# Side-chain swaps in a minibinder against a Rhodanobacter OmpA-like domain

The starting design was a 65-residue minibinder that laid its first strand alongside a strand of the target, an OmpA-like domain-containing protein from an unclassified Rhodanobacter. All structures were modeled and all binding outcomes predicted from them, with nothing measured.

Target sequence: MTLSADAVFAFGKSDIASVSDKGRTQLDRLVRRLHRIRDVRAVHLVGYTDRIGGDAYNDALSRRRADAVREYLVAHGVPAEMITTEGRGAADPQVTCPDLSGSRLHACLAPNRRVVVSIVAMRQTEH

Starting binder sequence: QTEEIAYTYVLTNGKLRLTSLEILEPSPNGKKEWKKMTDSEAFELLYEEDFEEEEFEELEKILAQ

The predicted pose of the binder on its target:
């Protein structure tokens, strides 16, 4: 009953039984960085999948992945109103992994299974 | 003067990586544009915000590309 590396972002209802230690460590790093950035105004989370599976499945999975990160941030003190989420399915692949199949393809496509975190903050400057 | 700054990270199960730092600046056409920070601006910002050594290392990798 172990969540896969991809399931760290499925911290949602059906998969809350476990989250990998590596995934939690990286979410904690994100929380720490948000606390160090002055005057954060918005956090936008965009989930992505690899190309395996249908468009509807991937759209839902990518959104769930972003929502899981949101839930973690809220639980650790980030105001919910500051955060937006979006799922883009298999859009914008980072790798294509041509000529692979099966488990090798799955492993090669791992960089596509991600959440992109955009943080907008305000800063005073002197000119 | 107040500026908007955008930090972009990519989070996978095994890694959180800073991939972009941008600043919103006025342009000659009268609209604000997101501009990639110069190396010195990026390092100064991370220094002022007391970012961790790992984050400086990530930035160095970005800038070496």
């Amino acid at each position: 009953m172990t969540l896969s590396a991809d399931a760290v972002f499925a911290f949602g209802k059906s998969d809350i039984a476990s989250v990998s230690d590596k995934g939690r460590t990286q979410l904690d790093r994100l929380v720490r960085r948000l606390h160090r950035i002055r005057d954060v105004r918005a956090v936008h989370l965009v989930g992505y999948t690899d190309r395996i599976g249908g468009d509807a499945y991937n759209d839902a999975l990518s959104r769930r992945r972003a929502d899981a990160v949101r839930e973690y941030l809220v639980a650790h003190g980030v105001p919910a109103e500051m955060i937006t989420t979006e799922g883009r399915g298999a859009a914008d692949p980072q790798v294509t992994c041509p000529d692979l199949s099966g488990s090798r393809l799955h492993a090669c496509l791992a960089p596509n299974r991600r959440v992109v975190v955009s943080i907008v903050a305000m800063r005073q400057t002197e000119h | 003067q107040t500026e908007e700054i955008a930090y972009t990270y990519v989070l996978t199960n095994g890694k959180l990586r800073l991939t972009s730092l941008e600043i919103l600046e006025p342009s000659p056409n009268g609209k604000k544009e997101w501009k990639k920070m110069t190396d010195s601006e990026a390092f100064e910002l991370l220094y002022e915000e007391d970012f961790e050594e790992e984050e400086f290392e990530e930035l160095e990798k970005i800038l070496a590309q």

Binder strand 1 formed backbone hydrogen bonds along the target from V115 to T125. Binder residues Y7, Y9, L11 and L16 rested against the target helix and adjoining loop spanning Q26 to I37. Acidic side chains in the binder's second helix and the loop before it paired with target R29, R32, R33 and R36. Each round altered the working design, meaning the best one so far.

## The paired strand and its neighbors

Round 1 combined E3G and T12I. Binder E3 had hydrogen-bonded to and leaned on target T125, while T12 only grazed target F9, R113 and R114. The variant's predicted hold on the target was weaker. G3 kept the backbone pairing with target R123 but lost T125, and I12 met target P111 and R114. A flexible glycine may have loosened the strand, although neither swap was tested alone.

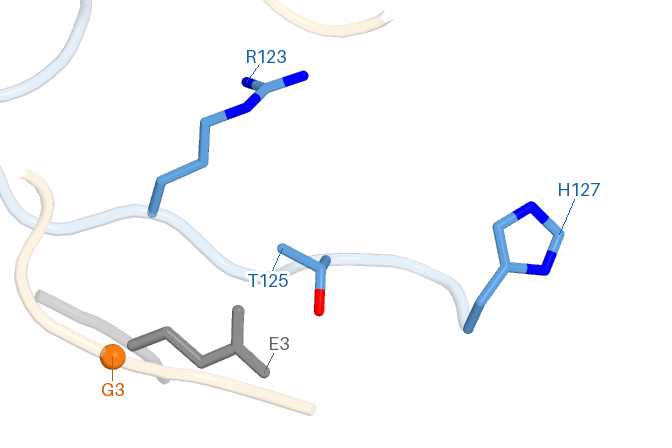
E3G near target R123, T125 and H127, with the old side chain gray, the new one orange and target residues blue. Dashes in these pictures mark polar contacts in a single prediction; the text goes by what most predictions agree on, which may be fewer bonds.

Round 2 introduced Y9F and E49K. Binder Y9 had lain against target R33 and I119, and E49 against target I37. Together the swaps compromised the computed affinity. The phenylalanine kept the tyrosine's contacts, whereas K49 sat near target R38, making charge repulsion a plausible cause.

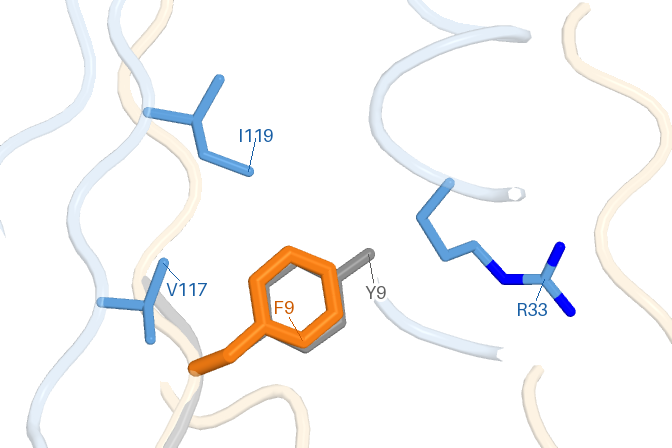
Y9F with target R33, V117 and I119.

Round 3 paired N13L with E55Q. Binder N13 had touched target A5 and V8 and hydrogen-bonded to S20 and G23, while E55 formed a salt bridge with target R33. Predicted binding after these swaps was greatly reduced. L13 moved to target A110 and P111, and Q55 held R33 through a hydrogen bond in place of the salt bridge. The shifted loop, the lost charge or both could have been responsible.

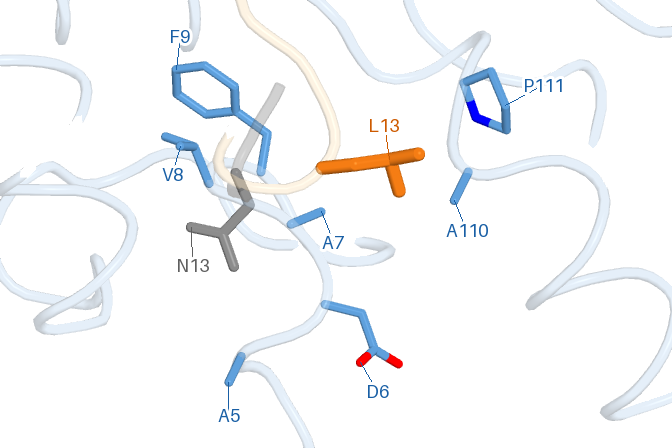
N13L with target A5, V8, A110 and P111.

Round 4 tried N13E with Y7F, where the binder's tyrosine had rested on target I37 and I119. The variant was predicted to match the working design, which stayed in place. F7 preserved that packing, while E13 made only glancing contact, suggesting that neither the tyrosine hydroxyl nor the asparagine's contacts were essential.

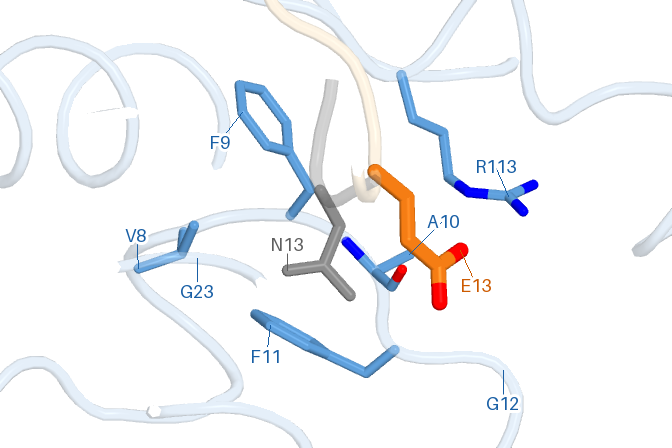
N13E with target F9, F11, G12 and R113.

Round 5 combined Y7L, at that same I37 and I119 patch of the target, with Q1M. Binder Q1 had bonded to target T125 and touched H127. The variant was expected to bind about as well as the working design. Both positions kept their backbone pairing, and L7 retained target I37 while losing its packing on I119. An aromatic ring seemed dispensable there.

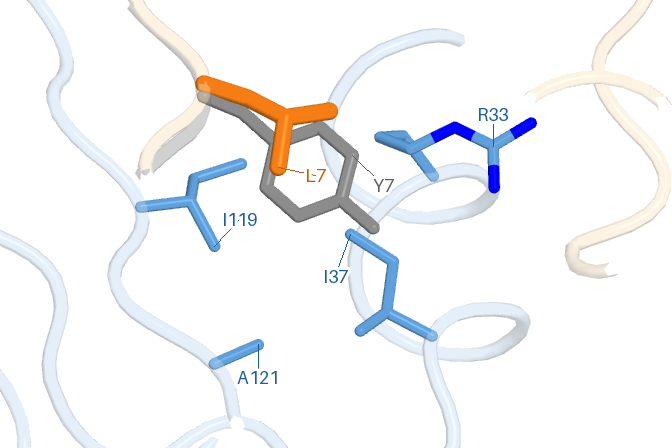
Y7L with target R33, I37, I119 and A121.

Round 6 made E3Q, beside target T125, and K15M, whose lysine had only brushed target Q26. The binder's modeled hold was essentially unchanged. Q3 still leaned on T125 and M15 stayed peripheral, so neither original charge appeared important.

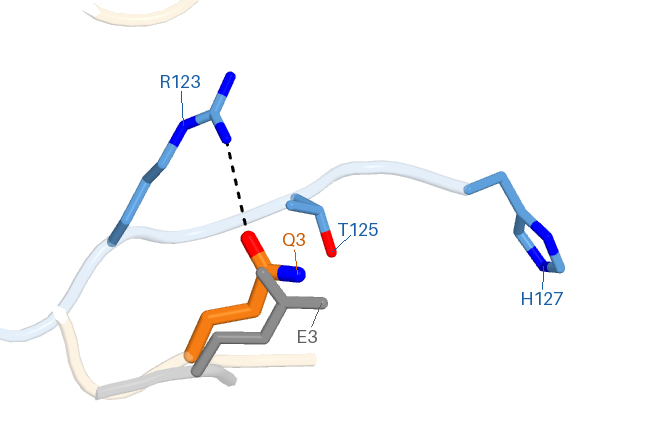
E3Q with target R123, T125 and H127.

## The face against the target helix

Round 7 introduced E48W and E54Q, replacing binder glutamates that had formed salt bridges with target R123 and R29, respectively. Predicted affinity was roughly conserved. W48 found no lasting partner and Q54 simply rested against R29, which suggested that these salt bridges added little.

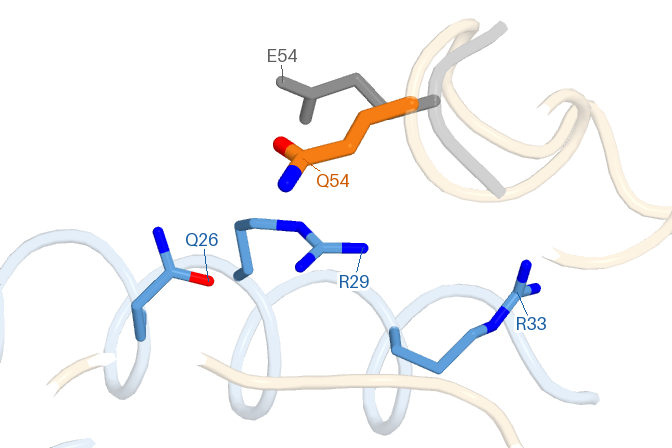
E54Q with target Q26, R29 and R33.

Round 8 combined L16N and E55L. Binder L16 had nestled among target Q26, R29, L30 and R33, and E55 had paired with R33. Computed binding fell sharply. The variant could not be placed reliably on the target, leaving its contacts unknown. Making a packed position polar while removing an acid beside an arginine could have hurt at both sites.

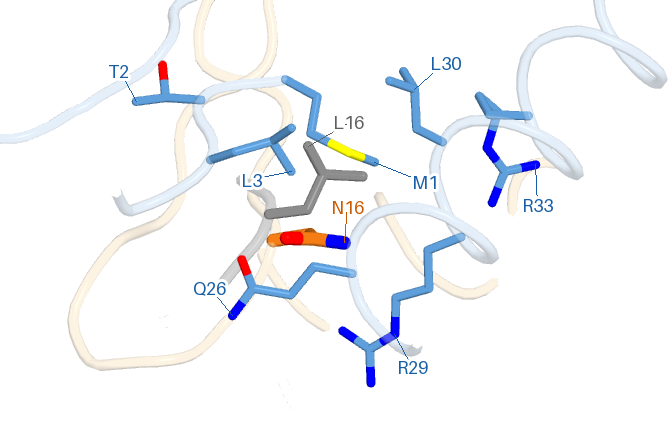
L16N with target Q26, R29, L30 and R33.

Round 9 paired L11N with E54M. Binder L11 had touched target F9 and Q26, and E54 had bridged to target R29. The working design was predicted to remain by far the better binder. No dependable arrangement emerged for the variant. Since the charge at position 54 had seemed expendable in round 7, losing the nonpolar leucine was the likelier cause.

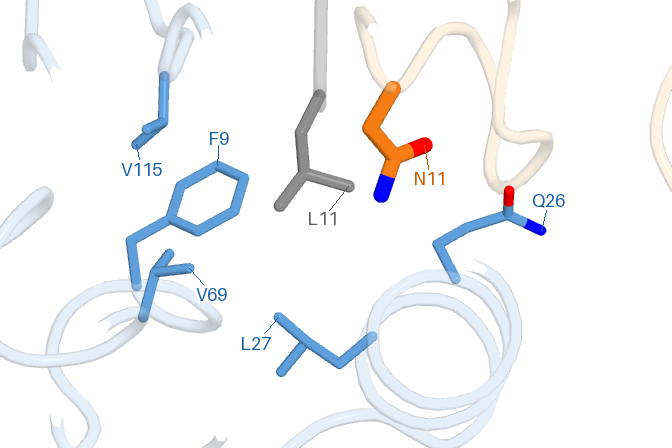
L11N, with the variant overlaid on the earlier design's pose, near target F9, Q26, L27, V69 and V115.

Round 10 made Y9R and E49Q, at binder positions that had contacted target R33 and I119, and target I37, respectively. The variant was expected to bind far less avidly than the working design. Its position on the target was uncertain, but an arginine would plausibly have fitted poorly between a positive side chain and a nonpolar one.

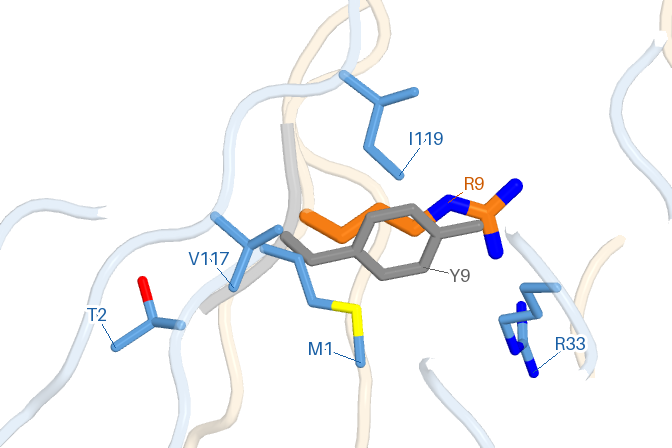
Y9R with target R33, V117 and I119.

Round 11 combined I5V and L16S. Binder I5 had leaned on target R123, and L16 on the target helix from Q26 to R33. The predicted hold was much weaker. V5 kept R123 and added packing on target A121. S16 retained its backbone hydrogen bonds but no longer packed against target R29, L30 or R33. As in round 8, this pointed to a need for nonpolar bulk at position 16.

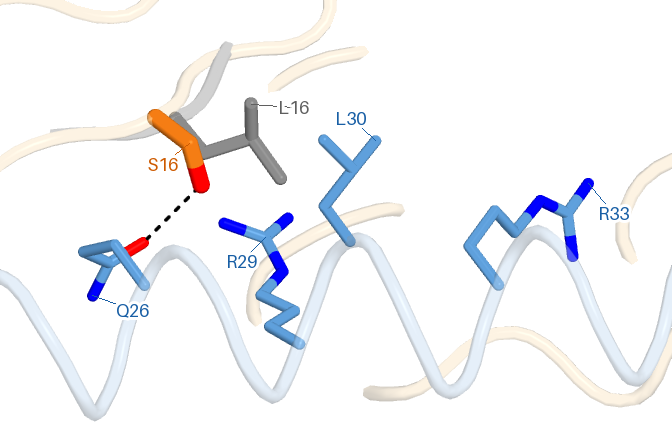
L16S with target Q26, R29, L30 and R33.

Round 12 repeated Y7L, over target I37 and I119, alongside E58V. Binder E58 had formed salt bridges with target R29 and R33. The swaps left the modeled affinity about the same. L7 again held I37, while V58 made no persistent contact. Neighboring binder acids may have been enough to satisfy the arginines.

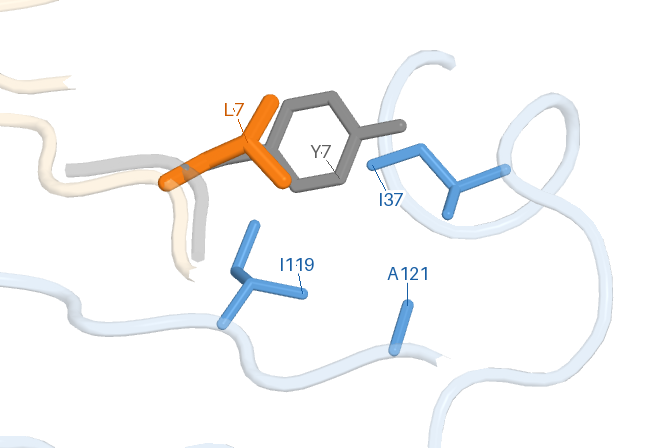
Y7L with target I37, I119 and A121.

Round 13 tried Y9V and E58T, replacing the binder ring on target R33 and I119 and the acid paired with target R29 and R33. Predicted binding was greatly reduced. V9 kept only its backbone pairing with target V117, and T58 had no stable partner. Because losing E58 had been tolerated in round 12, the missing ring probably mattered more.

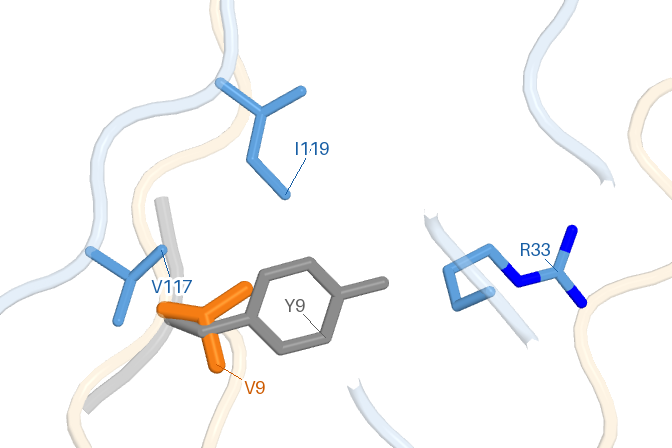
Y9V with target R33, V117 and I119.

Round 14 combined L11M, at the contact with target F9 and Q26, and E49D, at the contact with target I37. The working design, still the starting sequence, remained the better predicted binder. M11 additionally reached target V8 and L27, while D49 lost I37 and only skimmed nearby arginines. The shorter acid or the more flexible methionine may have outweighed the added packing.

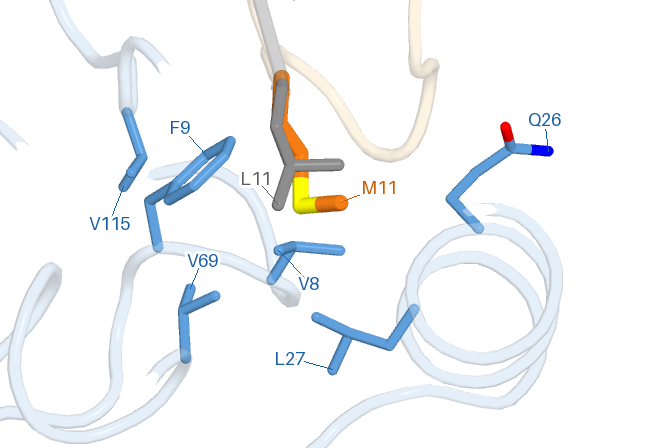
L11M with target V8, F9, Q26 and L27.

## The start of strand 1 and the acidic patch

Round 15 shortened two binder acids through E3D and E55D. E3 had contacted target T125, and E55 had lain along target R33 in a salt bridge. The variant was expected to bind more avidly than the working design, and both swaps were carried forward. D3 kept its hydrogen bond to T125, while D55 paired with target R29, as binder E52 now also did. A better arrangement of charges may have helped, though the two swaps were not separated.

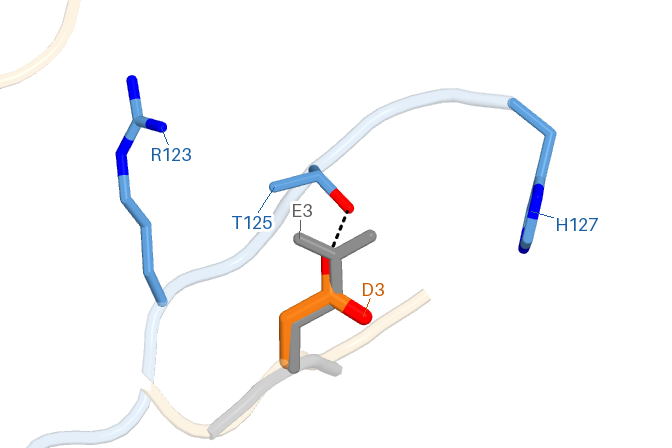
E3D with target R123, T125 and H127.

Round 16 added E4K and F51K to the new working design, in which E4 touched target M122 and F51 rested on target R33. The computed hold was weaker, and the pair was dropped. K4 gained target V120, but K51 had no steady partner. Binder E52 and E54 lost salt bridges as E49 and D50 gained others. Replacing a ring with a positive charge had probably disturbed the acidic loop.

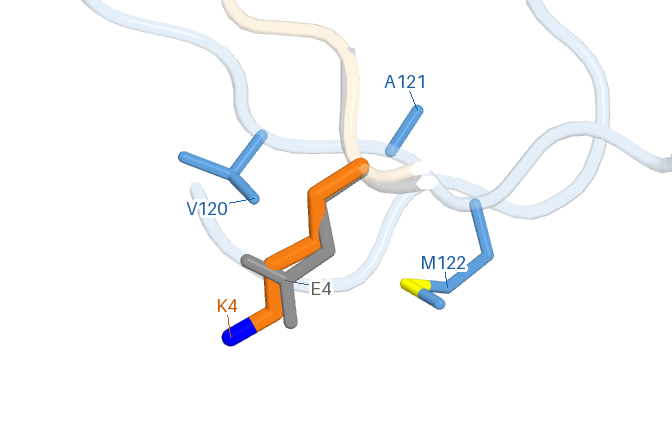
E4K with target V120, A121 and M122.

Round 17 introduced A6M and E52D. Binder A6 had scarcely reached target I119, while E52 bridged to target R29, R32 and R36. The swaps improved the predicted affinity, and both were kept. M6 lay across target S118 and V120, and D52 retained only the R29 salt bridge. The added strand packing was a plausible source of the gain, though its share was not isolated.

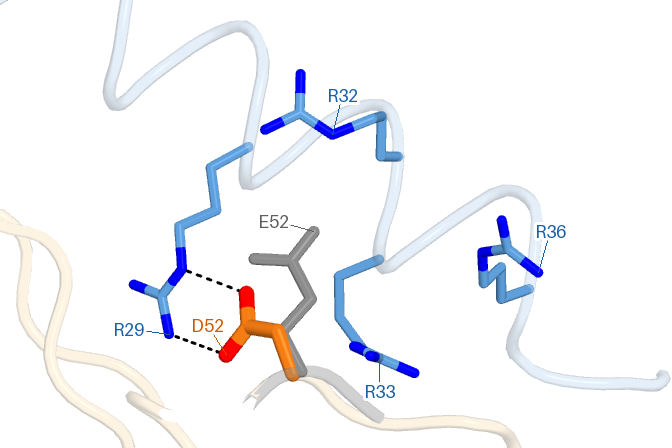
E52D with target R29, R32, R33 and R36.

## The whole interface

The best design carried E3D, A6M, E52D and E55D. It was predicted to bind better than the start, with a confidently modeled interface.

Final binder sequence: QTDEIMYTYVLTNGKLRLTSLEILEPSPNGKKEWKKMTDSEAFELLYEEDFDEEDFEELEKILAQ

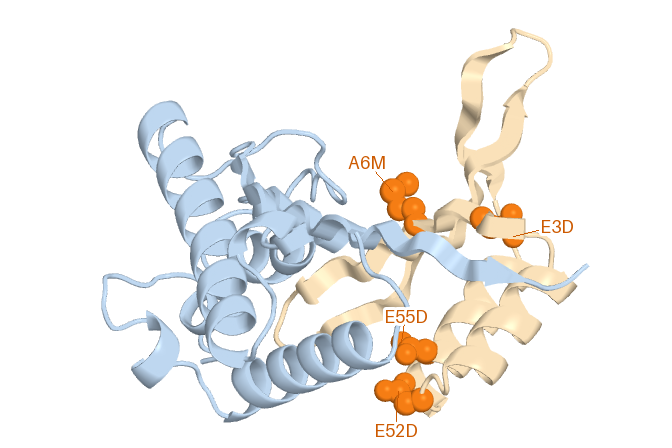
The final complex, with the target pale blue, the binder pale orange and side chains that differ from the start as orange spheres.

The predictions favored a binder strand paired along target V115 to T125, with substantial nonpolar side chains facing the target helix. Because swaps came in pairs, the preferences at single positions remained inferences. On the binder, they pointed to an aromatic ring at 9, leucines at 11 and 16, and probably phenylalanine at 51. Position 7 accepted tyrosine, phenylalanine or leucine, and methionine at 6 added packing on the target strand.

Opposite the target's helix arginines, the predictions favored an acidic patch, with aspartates at binder 52 and 55 in the best design, while the charges at 48, 54 and 58 appeared individually expendable. They disfavored designs with small or polar replacements at binder 9, 11 or 16, a neutral residue at 55, glycine at 3, or lysine at 49 or 51 beside the target's positive surface.